Fitting a nanobody to the RNA methyltransferase RsmD

How can a binder cover nonpolar side chains when charged groups lie all around them? This site on 16S rRNA (guanine(966)-N(2))-methyltransferase RsmD from Chloroflexota poses that problem across strands, loops and a helical edge. Every gain, loss or tie below is computed rather than measured, as is every structure.

Target sequence: MRVVGGIARGRKLAPPAIGGARPTSALVRGAIFNVLGFENVEGRRIIDLYAGVGSLGVEGISRGAHWVDFVEKDPKQCAVIRANLKSTGLAGRSRVYCMTAERALEVLEGPYNLVLMDPPYKMKDLSSVLTVIGETKMLEADGMVVVGHSKHSDLSDTYGSLLRFDSRRYGDSMVEFYQGTKIV

Starting nanobody: EVQLVESGGGLVQAGDSLRLSCTASGRTSSTYFTAWFRQAPGKEREFVSVIVLRVGRTDYADSVRGRFSISADSAKNTVYLQMNSLKPEDTAVYYCAVSRFFRAVVLGNRGPKVHWGQGTQVTVSS

Modelled complex:
């Protein structure tokens, strides 16, 4: 798989280190960043929760993000993220946190302009994570959340201060787009 | 840049209906939210309605809820405000506004976060 756009466009990304892992496809990555647009990525601070091989966060840096924090619990996958950051020349705008998303939400203060989430299909309760993001100050006031999930589960239009403004379907997967609406 | 062209304003009698249109052109890929505002002579510009374009969610000021309806035709890049049961107090210049920021558009921010149309006059005589 390859970086779709930005300064690292066409650069190769290493496959997952663990079997059964599903990285976000190049088609879906391209579509996500097309919906977000330049203004929501350029110069922004991003967190890639459930980063896997880091393809979403790497795409963000390639498209002009100022900084990406990568969160991935599996040490072998964290090594893949670091290898991809090195091979694309983008490591200088990043940090990799080898920990659970839940722990990252407790200890990383942000604030972030953009939260990227494409968790494994087996994850059972995405709603609690979205509620934490919508109720804390880790997200900037006008910040955005992009979340992938199975078409077989539904997400709400709101979670705390998060308001859904777009929803896209790609085969058996859904991608939801939320914006923070809290003043202050 | 995005450009907004408003139309459909005019002079009508109390009880009549009128449909305003707001057509967007140019850079519309990040204009997620469209709102209508109105400004009567000597009053502040006030929120009327908002639509979240891609998901179709709407909201209304209490003074127009049940009488006004906002909708969108994405194929035409056009948002409509259907105004039914018009009253003389609905007389105002009506503005459409677009933004990629929900709070900025619903608060009527005059800065660069919100793009405003030039307005269209609605006059309701009794």
């Amino acid at each position: 798989m390859r970086v779709v756009g930005g300064i690292a466009r066409g650069r190769k990304l290493a496959p997952p280190a663990i079997g059964g892992a599903r990285p976000t496809s190049a088609l879906v990555r391209g579509a996500i960043f097309n919906v977000l647009g330049f203004e929501n990525v350029e110069g922004r601070r991003i967190i890639d929760l459930y980063a896997g091989v880091g393809s979403l966060g790497v795409e963000g840096i390639s498209r002009g993000a100022h900084w990406v924090d990568f969160v991935e619990k599996d040490p072998k996958q964290c090594a893949v993220i670091r290898a991809n950051l090195k091979s694309t020349g983008l490591a200088g705008r990043s940090r990799v946190y080898c920990m659970t998303a839940e722990r990252a939400l407790e200890v990383l203060e942000g604030p972030y302009n953009l939260v990227l989430m494409d968790p494994p299909y087996k994850m059972k309760d995405l709603s609690s994570v979205l509620t934490v993001i919508g109720e804390t100050k880790m997200l900037e006031a006008d910040g955005m959340v992009v979340v992938g999930h199975s078409k077989h589960s539904d997400l709400s239009d709101t979670y705390g201060s998060l308001l859904r403004f777009d929803s896209r379907r790609y085969g058996d997967s859904m991608v939801e787009f939320y914006q923070g609406t809290k003043i202050v | 840049e995005v450009q907004l062209v408003e139309s459909g304003g005019g002079l009508v009698q109390a009880g009549d209906s009128l449909r305003l249109s707001c057509t967007a052109s140019g850079r519309t890929s990040s204009t997620y939210f469209t709102a209508w505002f109105r400004q009567a002579p000597g009053k502040e510009r006030e929120f009327v309605s908002v639509i979240v374009l891609r998901v179709g969610r709407t909201d209304y000021a209490d003074s127009v809820r049940g009488r006004f309806s906002i909708s969108a035709d994405s194929a035409k890049n056009t948002v409509y405000l259907q105004m039914n049961s018009l009253k003389p107090e609905d007389t105002a210049v009506y503005y459409c506004a677009v933004s990629r920021f929900f709070r900025a558009v619903v608060l009527g921010n005059r800065g660069p976060k919100v793009h405003w149309g030039q307005g269209t006059q609605v006059t309701v005589s009794s």

Numbering is sequential along each chain and does not follow an antibody scheme. Each round edits the running best nanobody in its binding loops, CDR1, CDR2 and CDR3.

Round 1. Val55 in CDR2 rests against target strand residues Phe165 and Asp166. What does Val55Ile do?

Prediction: The design scores above the start and becomes the running best. Isoleucine keeps those contacts and also reaches target Arg164, so its extra carbon may improve the fit in this setting.

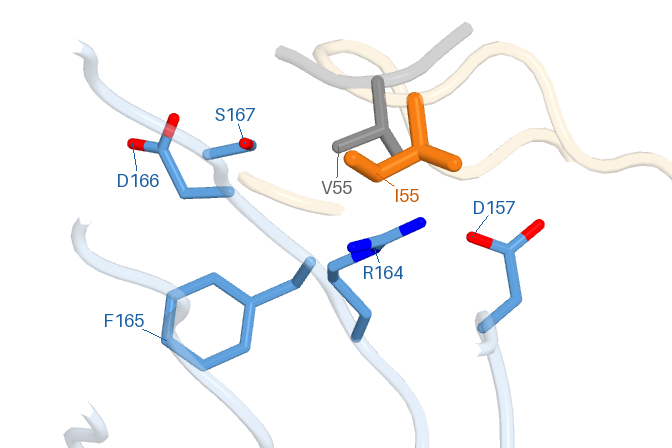
Val55Ile near target Arg164, Phe165 and Asp166, with the old side chain gray, the new one orange and target residues blue. Here and below, any dashes link polar atoms that lie close in one sampled model; the discussion ignores those that don't recur across predictions.

Round 2. Arg54 in CDR2 forms a salt bridge with target Asp166 but lies near the like charge of target Arg168. How does Arg54Ser fare?

Prediction: It scores about level with the running best and is not kept. Serine hydrogen-bonds to Asp166, and binder Ser30 to the backbone of target Leu36. These bonds and reduced repulsion may offset the lost salt bridge.

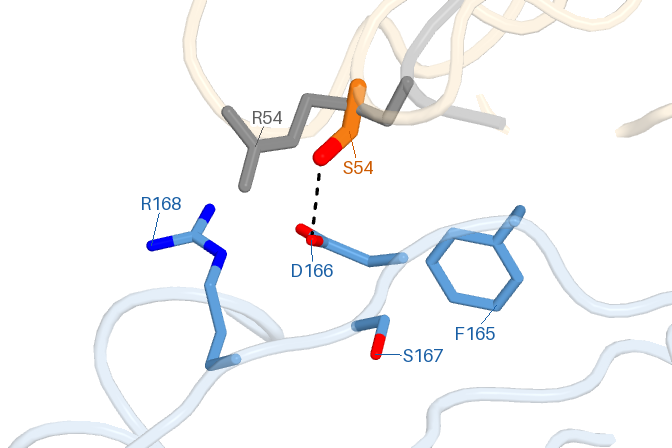
Arg54Ser beside target Asp166 and Arg168.

Round 3. Arg100 in CDR3 touches target Glu39, hydrogen-bonds to target Asn40 and sits near target Arg44. What follows from Arg100Asn?

Prediction: The variant is predicted to bind worse, so arginine stays. Only the backbone hydrogen bond to target Gln179 survives. Asparagine seems too short to reach the helix and offers nothing in exchange.

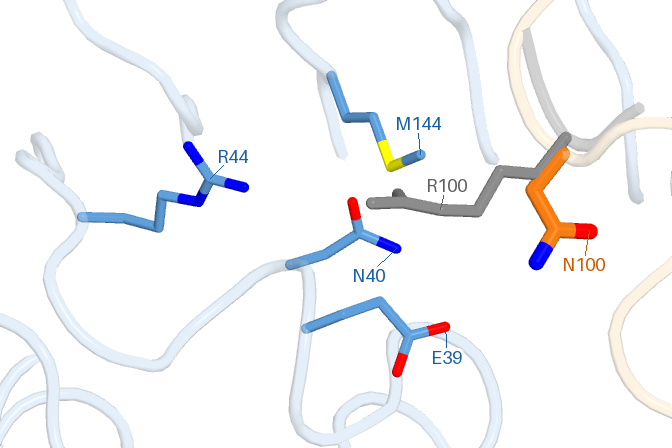
Arg100Asn with target Glu39, Asn40 and Arg44.

Round 4. Arg54 pairs with target Asp166, while Phe102 in CDR3 lies against target Leu163 and Thr181. What about Arg54His+Phe102Tyr?

Prediction: The calculation has no clear preference, and neither edit is kept. Histidine touches Asp166 without a salt bridge, and tyrosine preserves the phenylalanine contacts, suggesting that either ring can fit at position 102.

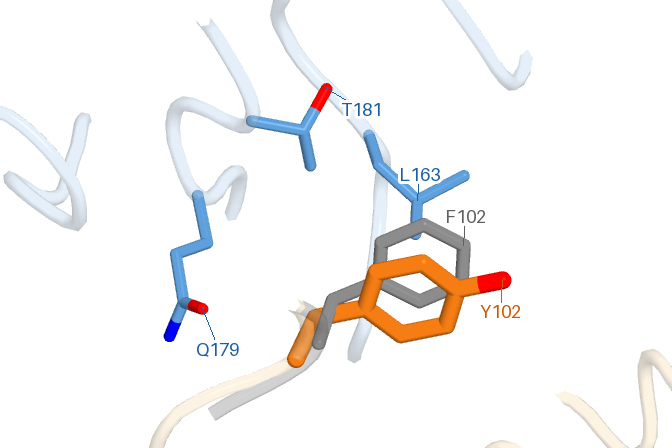
Phe102Tyr among target Leu163, Gln179 and Thr181.

Round 5. Tyr32 in CDR1 touches target Phe165 and hydrogen-bonds to the backbone of target Val35, and Phe101 in CDR3 touches target Asp142. How does Tyr32Leu+Phe101Ile compare?

Prediction: This is a poorer predicted binder and is dropped. The Phe165 and Asp142 contacts persist, but the Val35 bond goes and binder Arg100 loses the helix. Removing either ring could be responsible.

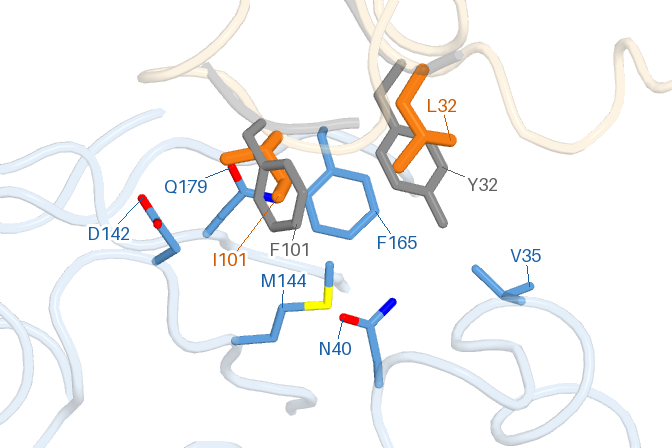
Tyr32Leu+Phe101Ile near target Val35, Asp142 and Phe165.

Round 6. With Phe101 still against target Asp142, what does Phe101Asp do?

Prediction: The edit is disfavored by the calculation and discarded. A ring contact gives way to a carboxylate beside Asp142, and the negative charges probably repel.

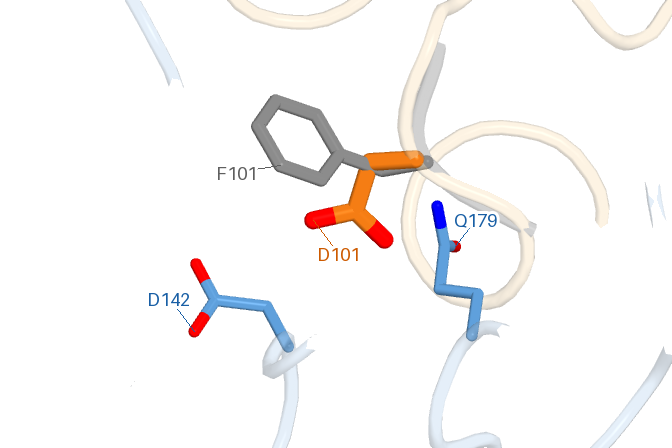
Phe101Asp with target Asp142 and Gln179.

Round 7. Arg57 in CDR2 leans on target Leu163, and Arg100 reaches target Glu39 and Asn40. What comes of Arg57Thr+Arg100Tyr?

Prediction: The pair is predicted to bind better, and both edits carry forward. Thr57 only grazes target Asp157 and Leu163. Tyr100 settles against target Met144 and Phe165 and hydrogen-bonds to the backbone of target Val35 and Leu36, while binder Tyr32 switches its bond from Val35 to target Asp166. Covering nonpolar surface with a ring plausibly helps, though neither edit can be credited alone.

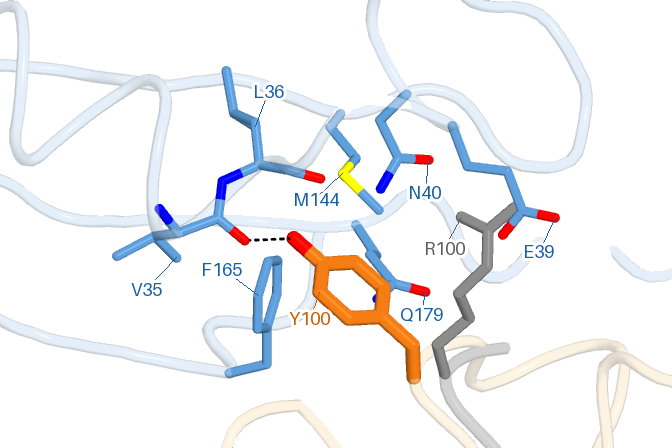
Arg100Tyr among target Val35, Leu36, Met144 and Phe165.

Round 8. Phe101 now touches target Asn40, Asp142 and Met144, and Phe102 still meets target Leu163 and Thr181. Where does Phe101Leu+Phe102Tyr land?

Prediction: It roughly ties the running best, which stands. Leucine retains only the Asp142 contact, and tyrosine again mimics phenylalanine. The contacts do not explain why leucine's losses cost so little.

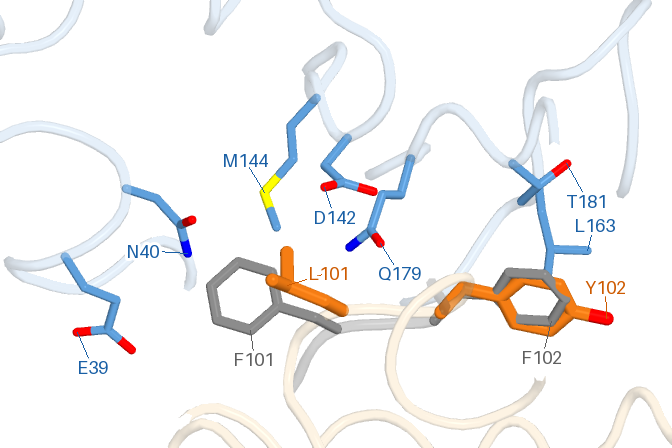
Phe101Leu+Phe102Tyr near target Asp142, Met144, Leu163 and Thr181.

Round 9. Besides covering target Leu163 and Thr181, Phe102 bonds through its backbone to target Gln179. What happens with Phe102Gly?

Prediction: It scores far below the running best and is dropped. The binder cannot be placed reliably, so its contacts are unknown. Glycine removes the ring and loosens the backbone, which may cost the loop an anchor.

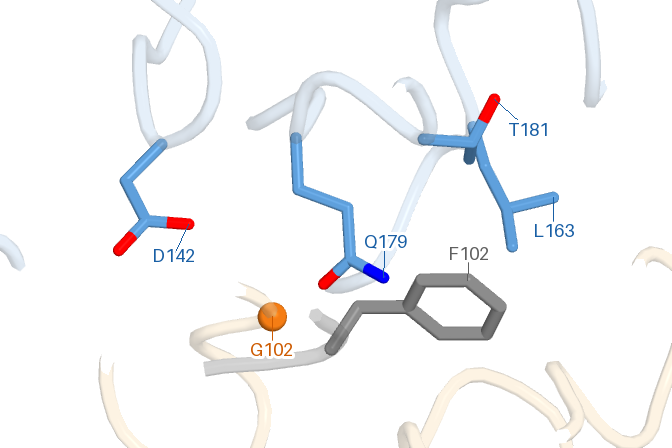
Phe102Gly with target Leu163, Gln179 and Thr181.

Round 10. Tyr32 touches target Phe165 and hydrogen-bonds to target Asp166 and Arg168, while Val52 in CDR2 meets target Leu163 and Phe165. How does Tyr32Trp+Val52Ile fare?

Prediction: The pair is strongly disfavored by the calculation and set aside. Ile52 keeps valine's partners, but the binder shifts. Trp32 contacts target Leu36, Asn40, Met144 and Phe165, and binder Tyr100 loses target Val35, Met144 and Phe165. The larger ring may displace Tyr100, although Ile52 could contribute.

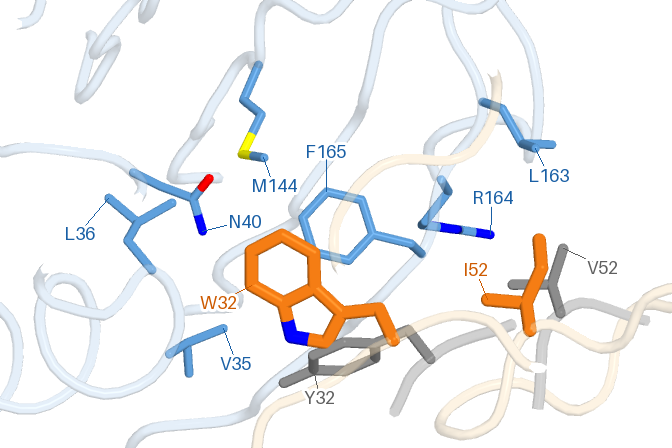
Tyr32Trp+Val52Ile near target Leu36, Met144, Leu163 and Phe165.

Round 11. Phe101 sits among target Asn40, Asp142 and Met144. What is the effect of Phe101Tyr?

Prediction: The result is a better predicted binder and the new running best. The ring stays against Asn40 and Met144, leaves Asp142 and gains a hydrogen bond to Asn40. The added hydroxyl probably suits this polar rim.

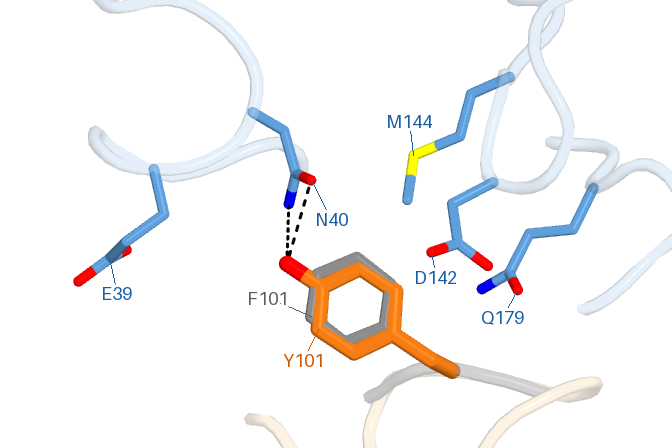
Phe101Tyr beside target Asn40, Asp142 and Met144.

Round 12. Ile55 lies along target Arg164, Phe165 and Asp166. What does Ile55Glu bring?

Prediction: It is predicted to bind far worse, so isoleucine stays. The strand contacts vanish, and glutamate ends up near target Asp157. Lost packing and charge repulsion are the likely causes.

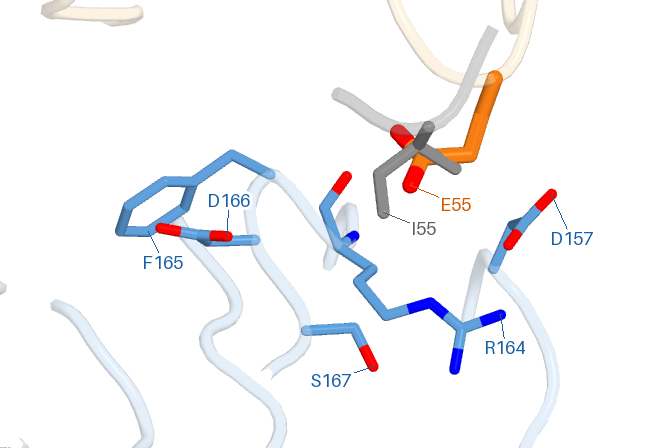
Ile55Glu with target Asp157, Arg164, Phe165 and Asp166.

Round 13. Tyr100 covers target Met144 and Phe165 and hydrogen-bonds to the backbone of target Val35. How does Tyr100Phe compare?

Prediction: The two score about the same, and tyrosine is retained. Phenylalanine loses that bond but nestles against target Val35, Leu36, Met144 and Phe165. The ring appears to matter more here than the hydroxyl.

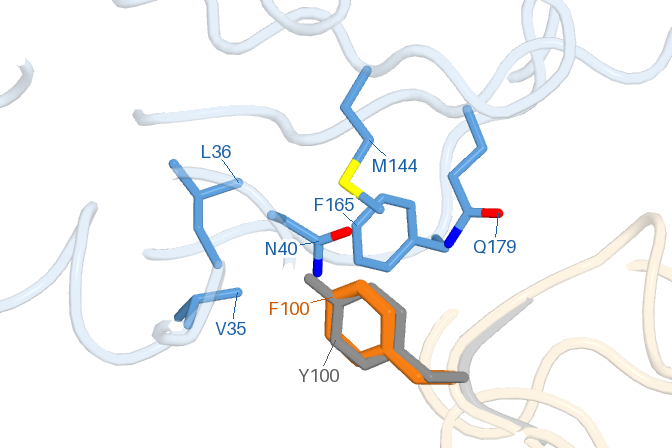
Tyr100Phe among target Val35, Leu36, Met144 and Phe165.

Round 14. Leu107 in CDR3 touches Ile183 in a target loop. What follows from Leu107Glu?

Prediction: Predicted binding is essentially unchanged, and leucine stays. Glutamate just brushes target Ile183 and Val184. This position is probably peripheral enough for a charge to remain in water.

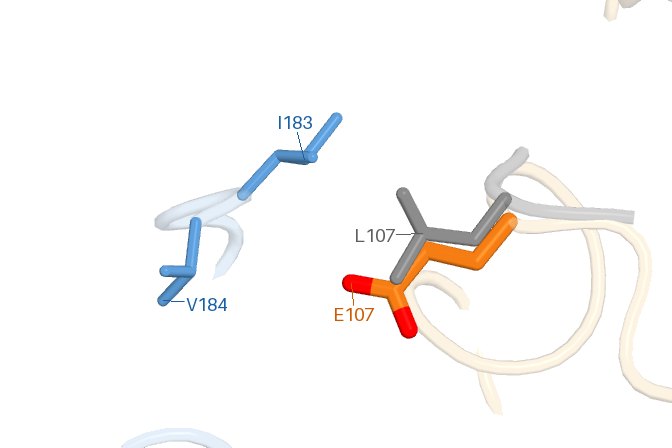
Leu107Glu beside target Ile183 and Val184.

Round 15. Arg54 still forms its salt bridge with target Asp166, close to target Arg168. What does Arg54Ser do in the present running best?

Prediction: This time it scores below the running best and is rejected. Serine bonds to the backbone of target Phe165, while binder Val52 loses target Leu163 and binder Ile55 loses target Phe165 and Asp166. The contrast with round 2 suggests that the cost depends on how the surrounding loop settles.

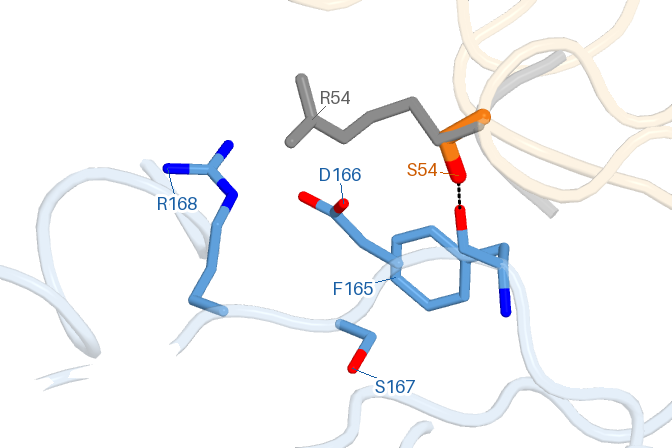
Arg54Ser near target Phe165, Asp166 and Arg168.

Round 16. Phe33 in CDR1 presses against target Phe165 and Gln179. What happens with Phe33Glu?

Prediction: The variant is a far poorer predicted binder and is discarded. No dependable arrangement of the complex emerges. A carboxylate is costly to remove from water and presumably cannot replace a ring against Phe165.

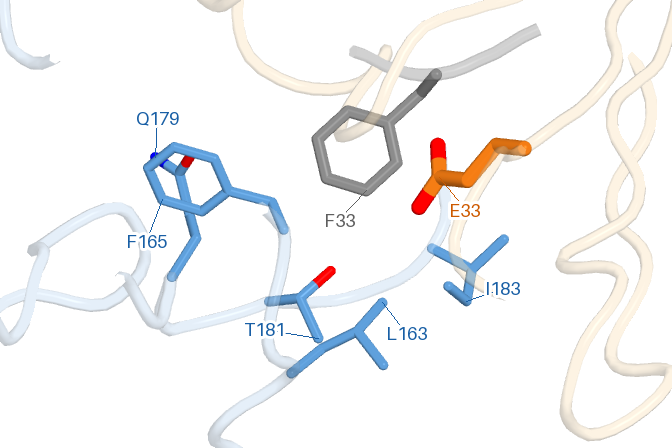
Phe33Glu with target Leu163, Phe165 and Gln179.

Round 17. Ile55 spans target Arg164 to Asp166, and Tyr101 touches target Met144 and bonds to target Asn40. Where does Ile55Thr+Tyr101Ser land?

Prediction: It scores far below the running best, and neither edit is kept. Thr55 retains Arg164 and Phe165 but loses Asp166. Ser101 gives up Asn40 and Met144 for a hydrogen bond to target Asp142, and binder Tyr32 and Tyr100 alter their bonding. Smaller polar side chains probably cover the site less well, but their effects cannot be separated.

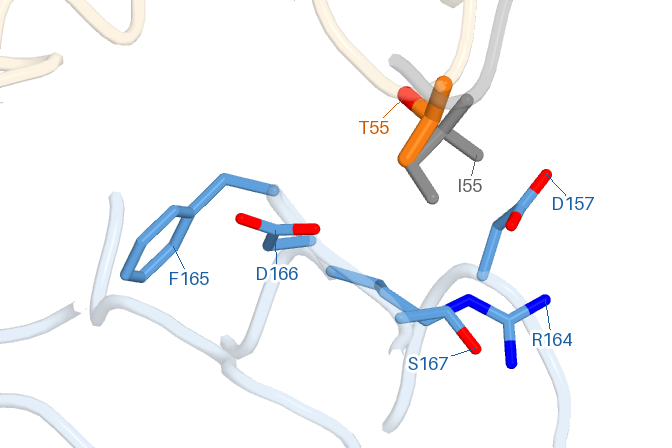
Ile55Thr beside target Arg164, Phe165 and Asp166.

Round 18. With Ile55 against target Arg164, Phe165 and Asp166, what does Ile55Val do?

Prediction: It scores about level, so isoleucine remains. Valine loses Asp166 but now touches Arg164 as well as Phe165. Isoleucine's advantage in round 1 therefore seems to depend on the rest of the interface.

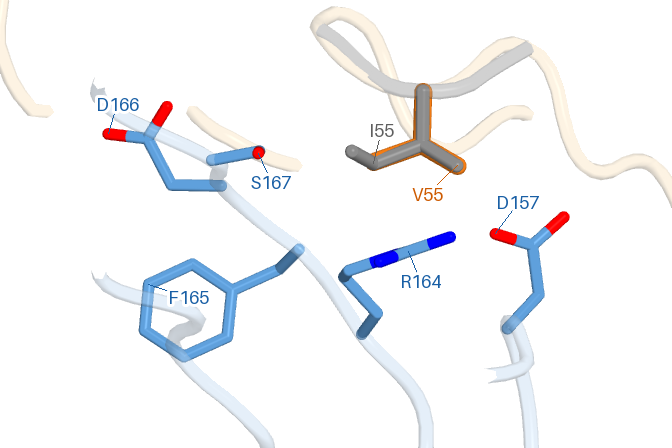
Ile55Val near target Arg164, Phe165 and Asp166.

The overall best design carries Val55Ile+Arg57Thr+Arg100Tyr+Phe101Tyr. It is predicted to bind far better than the start, and its interface is modelled with confidence.

Final nanobody: EVQLVESGGGLVQAGDSLRLSCTASGRTSSTYFTAWFRQAPGKEREFVSVIVLRIGTTDYADSVRGRFSISADSAKNTVYLQMNSLKPEDTAVYYCAVSYYFRAVVLGNRGPKVHWGQGTQVTVSS

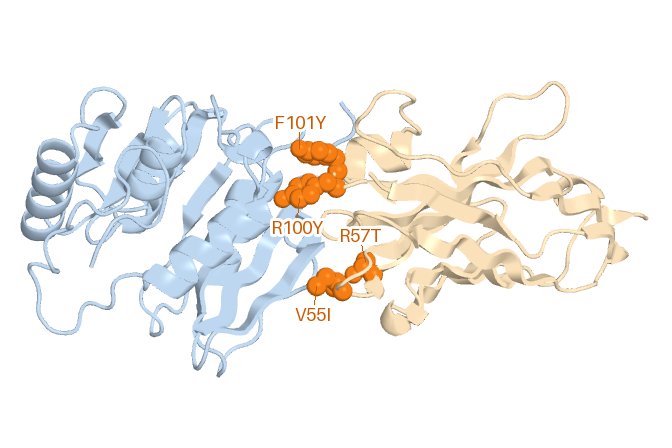
The whole final complex, with the target pale blue, the binder pale orange and side chains that differ from the start as orange spheres.

The predictions favor aromatic cover over target Met144, Leu163 and Phe165. On the binder, that means Phe33, with phenylalanine or tyrosine at positions 100 and 102. Tyrosine is preferred at 101, where it can bond to target Asn40. Tyr32 is worth keeping, though its replacements appear only in paired edits.

Along the target strand, the calculation favors a branched nonpolar residue at binder position 55, isoleucine or valine, with Arg54 paired to target Asp166. In the final model, binder Thr57 bonds to target Asp157, and the untested binder residues Arg103 and Lys113 form salt bridges with target Asp142.

The predictions argue against acidic residues at binder positions 33, 55 and 101, although glutamate is tolerated at 107. They also disfavor glycine at 102, asparagine at 100, enlarging 32 and 52 together, and making 55 and 101 small and polar together.